Reading Side Chains: A Minibinder for Sporulation Protein YabP

A phenylalanine on a beta strand is the only aromatic residue in the site considered here, among valines, other aliphatic side chains, a few small polar residues and some glutamates. It belongs to our target, the sporulation protein YabP from Clostridiaceae. All structures and binding outcomes below come from computation, not from measurement.

The target sequence, which may be one domain of the protein, is: MEGEKNINRFDKHSIKLDARKKLELTGVVEVISFSEESVTLETCMGGLLIKGSNMKVSVLNVENGDMCIDGFINSLAYVSKDKTKKESILKKMFK

The starting binder, 63 residues long, is: PPTLAERGLIQAKILLARQGVPASKFAEDFVRRVKKNHPGLSEGEVGSRALLFALLLVVEAQS

Computed backbone of the complex, before any changes:
């Protein structure tokens, strides 16, 4: 029973990008949208926009928020976690 | 509160709806079939399979 500690892994977020082709993430709370060119995620450290090409998901674990994306990675951009007033910043990024 | 399997299925349904992919039988049968065919899987593993399958359907619908 004591081996069930640390089941709440959504308070830690990291990324690892290998050879610009394999992106490993932790702390993923929700996948907002996904396409081969654009991925939008909610992480425990805020929203994350990933741009690339031919992107596909190879690993996903909803229990601990692990995710692996294979494909070409062009950019990653974090957006503030502020749930109300920072939404307009995201809109500015897309204008 | 929903189990991890239920949360995974909910996220899958929301993702499919958000991206315009029909999922009528996916949600009703997927969790039951996975649990029947793989009775040793945890709720988290079942939920992870649901969401991963939804992502594959999204990619297929876009190609």
């Amino acid at each position: 029973m004591e081996g069930e500690k640390n089941i709440n892994r959504f308070d830690k977020h990291s990324i690892k990008l290998d050879a610009r082709k394999k992106l490993e993430l932790t702390g993923v709370v929700e996948v907002i949208s996904f396409s081969e060119e654009s991925v939008t995620l909610e992480t425990c450290m805020g929203g994350l926009l990933i741009k690339g090409s031919n992107m596909k998901v190879s690993v996903l674990n909803v229990e601990n928020g692990d995710m692996c994306i294979d494909g070409f990675i062009n950019s990653l951009a974090y957006v503030s976690k502020d749930k109300t007033k920072k939404e307009s910043i995201l809109k500015k990024m897309f204008k | 509160p929903p189990t991890l399997a239920e949360r995974g299925l909910i996220q899958a349904k929301i993702l499919l709806a958000r991206q315009g992919v029909p999922a009528s039988k996916f949600a009703e049968d997927f969790v039951r079939r996975v649990k029947k065919n793989h009775p040793g899987l945890s709720e988290g593993e079942v939920g992870s399979r649901a969401l991963l399958f939804a992502l594959l359907l999204v990619v297929e619908a876009q190609s």

The binder meets the target with helices 1 and 3. On helix 1, Leu4 rests against target Glu63. Binder Arg18 forms a salt bridge with target Glu30 and lies against target Ile32, hydrogen bonding to its backbone. Binder Gln19 touches target Ser33 and Phe34 and bonds to the backbone of the latter.

On helix 3, Ser48 hydrogen bonds to the backbone of target Val62. A nonpolar stripe follows: Leu51 against target Leu60 and Val62, Leu52 against target Val57, Leu55 against target Phe34 and Val57, and Val59 against target Phe34 and Glu36. Binder Gln62 bonds to the backbone of target Phe34 and touches target Ser35.

Each trial makes one mutation in the best binder so far, called the reference, and is ranked against it. The starting binder is the first reference.

Q: How would you characterise the impact of Q11L on the bound state?

A: The bound state is predicted to be greatly destabilised. Binder Gln11, on helix 1, only grazes target Glu30, yet with leucine there the binder cannot be placed reliably. A polar amide may suit an acidic neighbour better than a hydrocarbon does, but so light a contact hardly explains so large a loss.

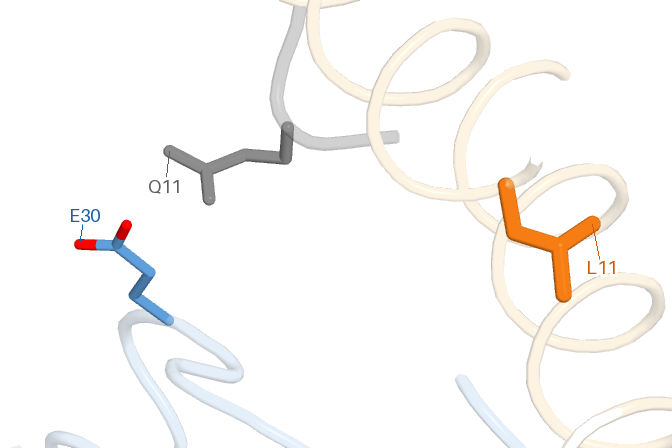
Q11L beside target Glu30, with the variant laid onto the earlier pose, the old side chain in gray, the new one in orange and the target residue in blue. Dashes in these pictures mark polar contacts in a single prediction; the description keeps to bonds found in a majority of the models.

Q: Could I trouble you to assess whether L51V makes this a better or a worse binder?

A: A better binder, by prediction. Leu51 on helix 3 touches target Leu60 and Val62, while the shorter valine keeps only Leu60. Losing a contact is no obvious benefit, but a smaller side chain may let the helix settle more comfortably. L51V is carried forward.

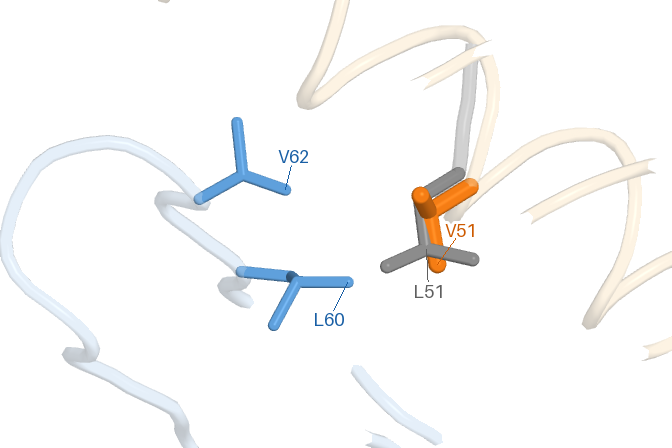
L51V with target Leu60 and Val62.

Q: Could you kindly say whether the binder attaches better or less well after L55I?

A: It is predicted to attach far better. Isoleucine keeps the contacts that leucine makes from helix 3 with target Phe34 and Val57, and adds target Val31. On helix 1, binder Leu15 now meets target Val31 and Ser33, although binder Arg7 comes near the like charge of target Arg9. Isoleucine is the same size as leucine but branches closer to the backbone, so the gain probably comes from shape. The reference becomes L51V+L55I.

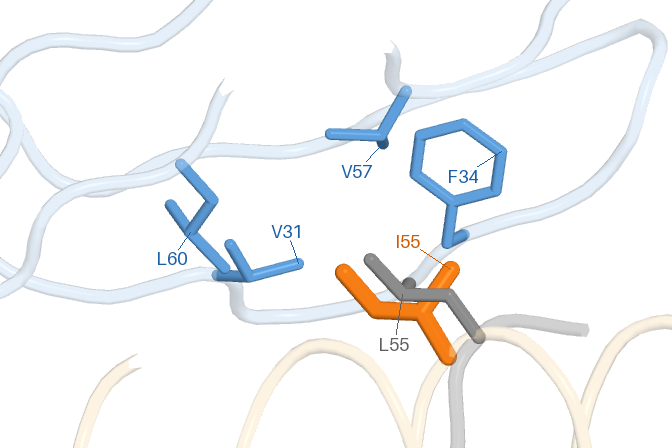
L55I among target Val31, Phe34, Val57 and Leu60.

Q: After Q19W, does the binder bind the target more or less avidly?

A: Much less avidly, the prediction suggests. In the reference, Gln19 on helix 1 lies against target Ser33 and hydrogen bonds to the backbone of target Phe34. Tryptophan gives up both for contact with target Ser35. A broad ring seems a poor substitute for an amide that pairs with a strand's backbone.

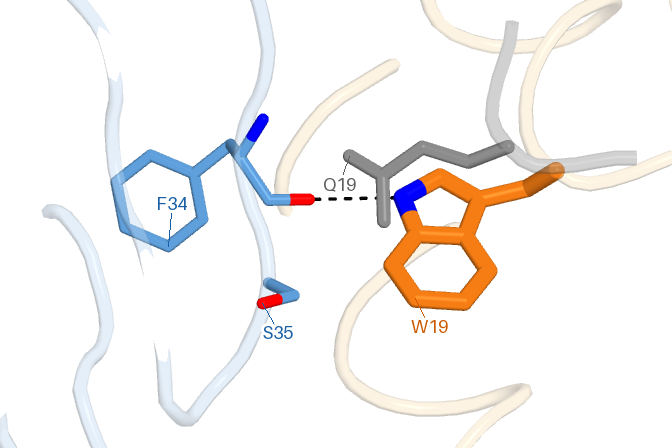
Q19W near target Phe34 and Ser35, with the old binder laid onto the new pose.

Q: Would G44R likely tighten or compromise the binder's hold on the target?

A: It is expected to compromise the hold severely. Gly44 on helix 3 brushes target Val62 and Glu63. Arginine finds no lasting partner, not even that glutamate, and the binder shifts position. There may be too little room beside this target loop for a long side chain.

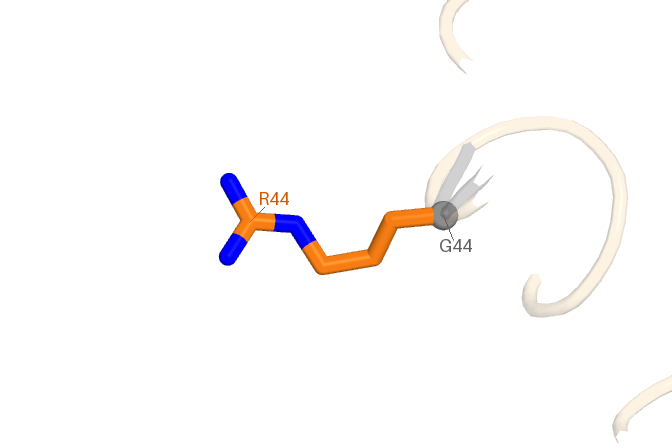
G44R, with the old binder laid onto the new pose and no target residue close enough to draw.

Q: Is G47L harmful or helpful to the complex?

A: Very harmful, as modelled. Binder Gly47, a turn further along helix 3, lightly touches target Val62, and the leucine variant has no dependable placement. Leucine beside valine sounds attractive, but glycine's lack of a side chain may be what lets the helix approach so closely.

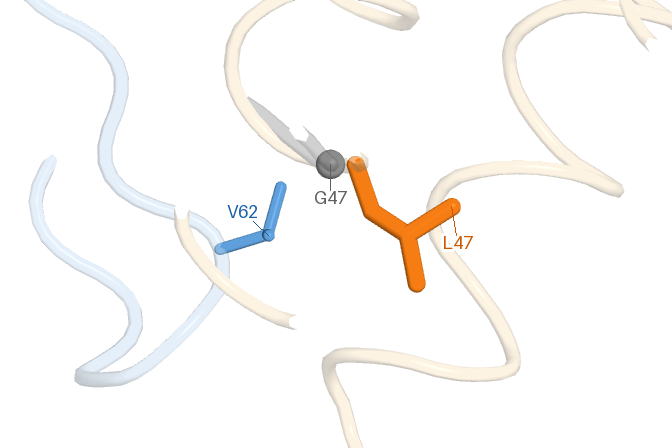
G47L beside target Val62.

Q: How would you characterise the impact of I55Y on the bound state?

A: The computed bound state is strongly destabilised. Binder Ile55 nestles among target Val31, Phe34 and Val57, whereas tyrosine yields no convincing complex. Its rigid ring and hydroxyl probably ask for more room and more polarity than this patch offers.

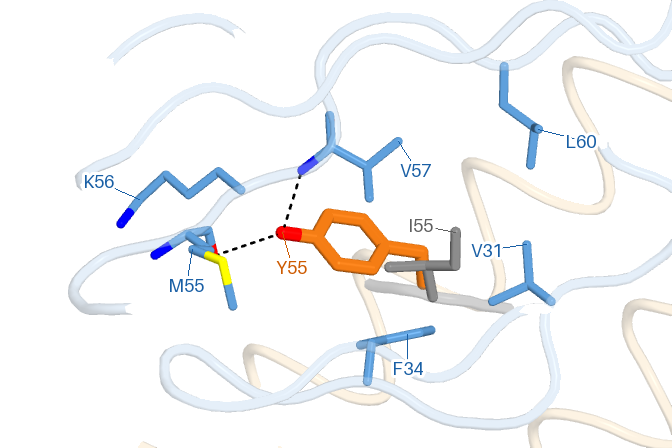
I55Y with target Val31, Phe34, Met55, Lys56, Val57 and Leu60.

Q: Could I trouble you to assess whether Q11Y gives a better or a worse binder?

A: A far worse binder, by prediction. In the current reference, Gln11 rests against target Glu30. Tyrosine instead bonds to the backbone of target Val31 and reaches target Ile89, Leu90 and Met93. Meanwhile binder Leu15 loses target Ser33, and binder Arg18 loses both its packing and its hydrogen bond with target Ile32. The new contacts apparently do not repay what the rest of helix 1 gives up.

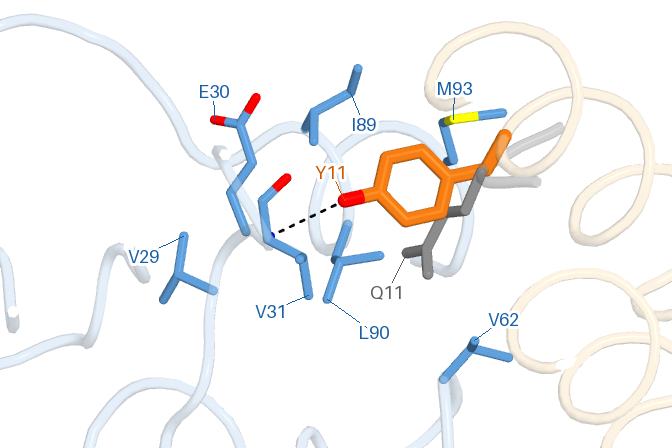
Q11Y with target Val29, Glu30, Val31, Val62, Ile89, Leu90 and Met93.

Q: Could you kindly say whether the binder attaches better after Q11W?

A: No, it is predicted to attach far less well. Tryptophan lies against target Glu30 just as glutamine does, so the contacts leave the loss unexplained. Leucine, tyrosine and tryptophan all remove a flexible amide, which suggests that this is the group that suits the position.

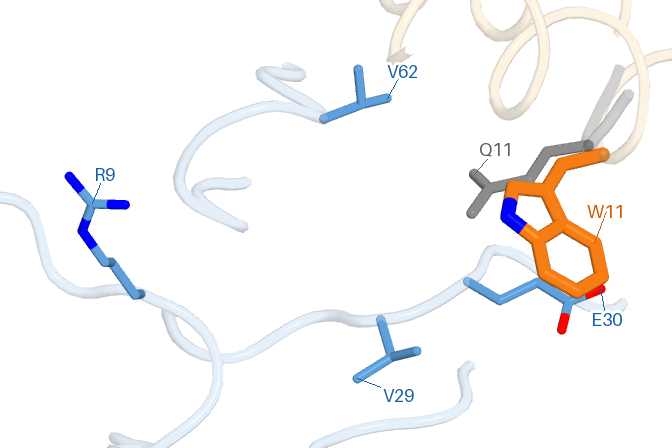
Q11W with target Arg9, Val29, Glu30 and Val62.

Q: After R18V, does the binder bind more or less avidly?

A: Much less avidly, as computed. Arg18 on helix 1 offers a charge to target Glu30, and both packing and a backbone hydrogen bond to target Ile32. Valine scarcely reaches Ile32, and binder Ile55 also loses target Val31. Binder Arg7 is no longer near target Arg9, but any relief from repulsion seems too small to compensate.

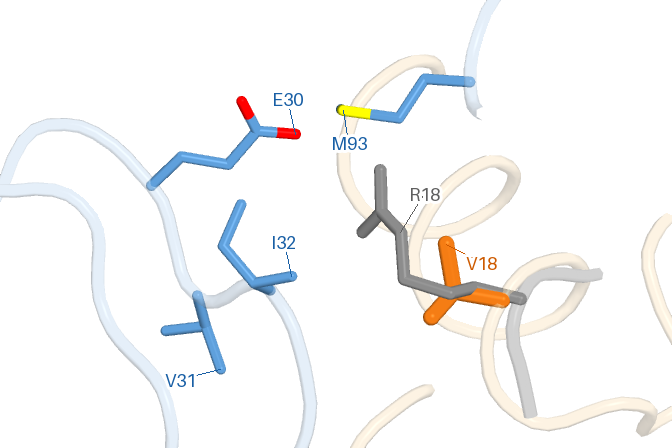
R18V with target Glu30, Val31, Ile32 and Met93.

Q: Would I55K likely tighten or compromise the hold on the target?

A: The predicted hold is badly compromised. Isoleucine's fit against target Val31, Phe34 and Val57 gives way to a complex with no trustworthy arrangement. Burying lysine's charge among nonpolar side chains, with nothing to pair with, is the likely cost.

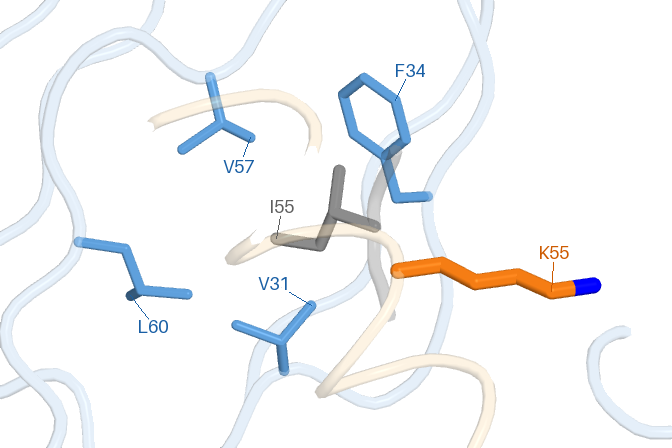
I55K among target Val31, Phe34, Val57 and Leu60.

Q: Is R49M harmful or helpful to the complex?

A: Neither; it is predicted to be roughly neutral. Binder position 49 lies on helix 3, but neither arginine nor methionine keeps up any contact with the target, which probably explains the indifference. The reference keeps Arg49.

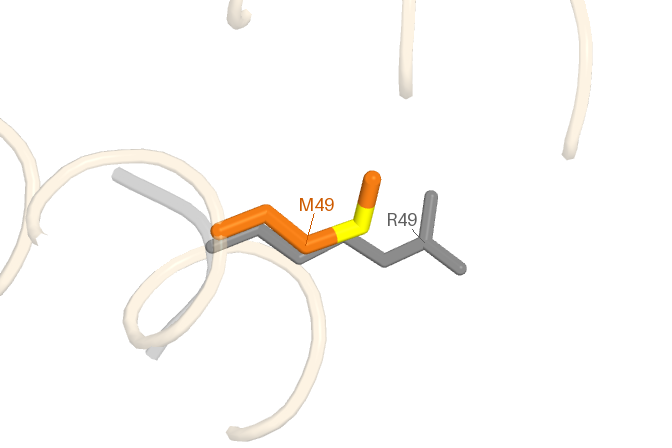
R49M, with no target residue close enough to draw.

Q: How would you characterise the impact of R18L on the bound state?

A: The modelled bound state is greatly destabilised. Leucine is longer than valine, yet it too only skims target Ile32, and it can form neither the backbone hydrogen bond nor the salt bridge with target Glu30. Binder Arg7 again parts from target Arg9 without rescuing the result. Both mutations at position 18 point to a need for arginine's reach and charged tip.

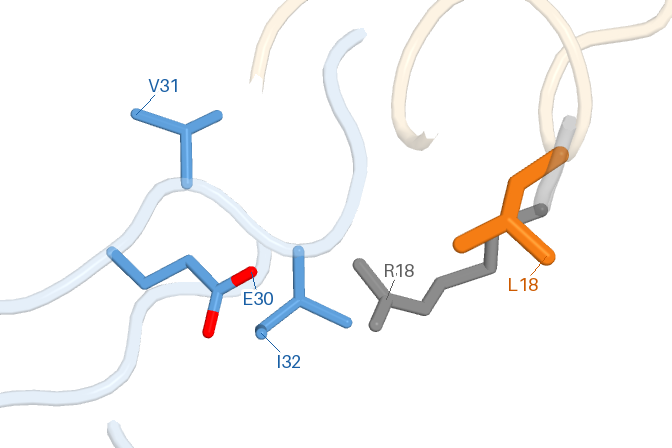
R18L with target Glu30, Val31 and Ile32.

Q: Could I trouble you to assess whether I55W makes a better or a worse binder?

A: A far worse binder, by prediction. With tryptophan replacing the isoleucine that sits against target Val31, Phe34 and Val57, no reliable binding mode emerges. As with tyrosine, the ring is probably too bulky, however well its hydrophobic surface suits the neighbours.

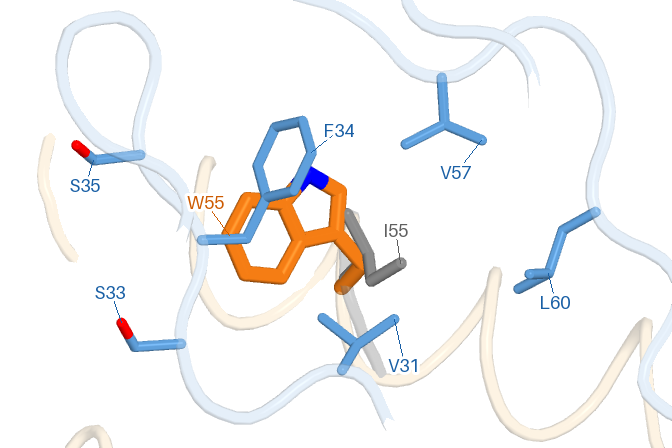
I55W laid onto the earlier pose, with target Val31, Ser33, Phe34, Ser35, Val57 and Leu60.

Q: Could you kindly say whether the binder attaches better after I14R?

A: Yes, it is predicted to attach better. Ile14 on helix 1 makes only glancing contact with target Glu30, whereas arginine forms a salt bridge with it. The gain plausibly comes from putting a complementary charge where a nonpolar side chain does little. I14R joins the reference.

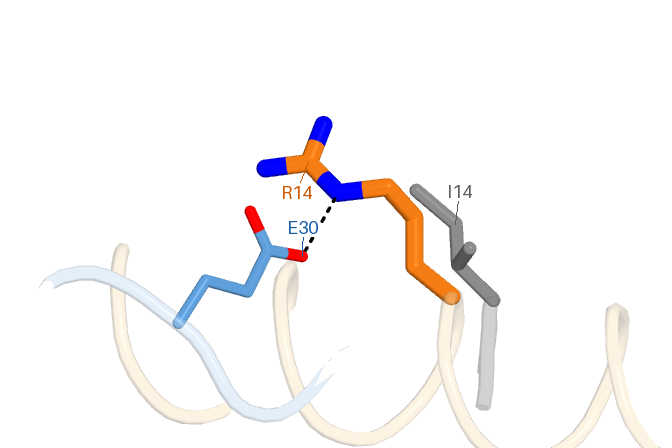
I14R beside target Glu30.

Q: After L15P, does the binder bind more or less avidly?

A: Far less avidly, the prediction suggests. Binder Leu15 covers target Val31 and Ser33, and the proline variant cannot be positioned with confidence. Proline lacks both leucine's reach and the backbone NH that a helix uses for hydrogen bonding, so it may distort helix 1 as well as remove packing.

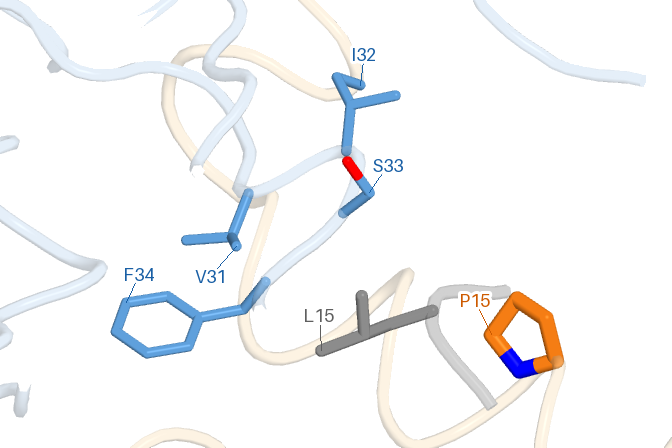
L15P laid onto the earlier pose, with target Val31, Ile32, Ser33 and Phe34.

Q: Would S48P likely tighten or compromise the hold on the target?

A: It is expected to compromise the hold severely. In the reference, Ser48 hydrogen bonds to the backbone of target Leu60 and Val62. With proline, no credible bound arrangement appears. The missing hydroxyl and strain in helix 3 could each contribute, and this trial cannot separate them.

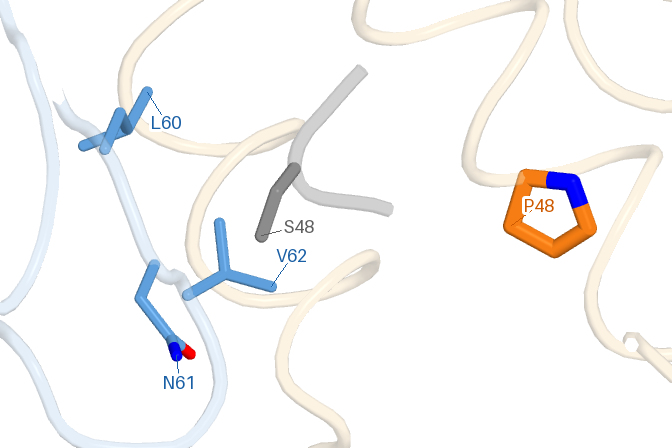
S48P laid onto the earlier pose, with target Leu60, Asn61 and Val62.

The best variant in the series is I14R+L51V+L55I. It ranks far above the starting binder, and its interface is predicted with confidence.

Its sequence is: PPTLAERGLIQAKRLLARQGVPASKFAEDFVRRVKKNHPGLSEGEVGSRAVLFAILLVVEAQS

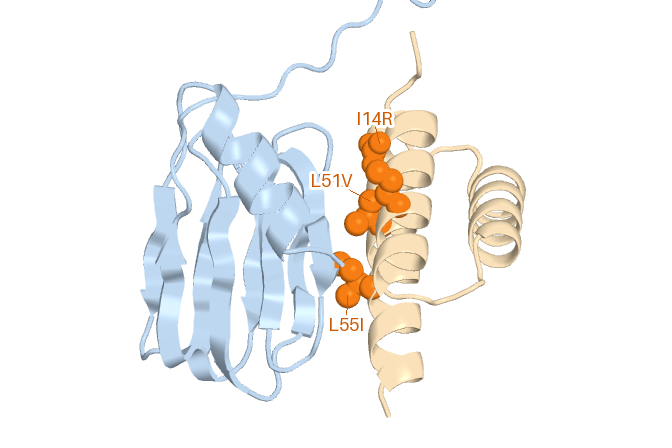
The whole final complex, with the target in pale blue, the binder in pale orange and the side chains that differ from the start as orange spheres.

Against this target, the predictions favour a compact nonpolar centre. Isoleucine is the best residue tried at binder position 55, facing target Val31, Phe34 and Val57, and valine outranks leucine at position 51, facing target Leu60. Binder Leu15 extends that surface over target Val31 and Ser33. Binder Leu52 meets target Val57 and Leu60, and binder Val58 and Val59 meet target Phe34, though no trial tests these positions.

Around the centre, the predictions favour polar side chains that reach the target's backbone: binder Gln11 to target Val29, binder Gln19 and the untested Gln62 to target Phe34, and binder Ser48 to target Leu60 and Val62. They also favour arginine at binder positions 14 and 18. In the final complex, Arg14 holds the salt bridge with target Glu30, while Arg18 retains only its packing against target Ile32.

They disfavour aromatic rings or lysine at binder position 55, hydrophobic replacements at 11, 18 and 19, large side chains in place of the glycines at 44 and 47, and proline at 15 or 48 within the contacting helices.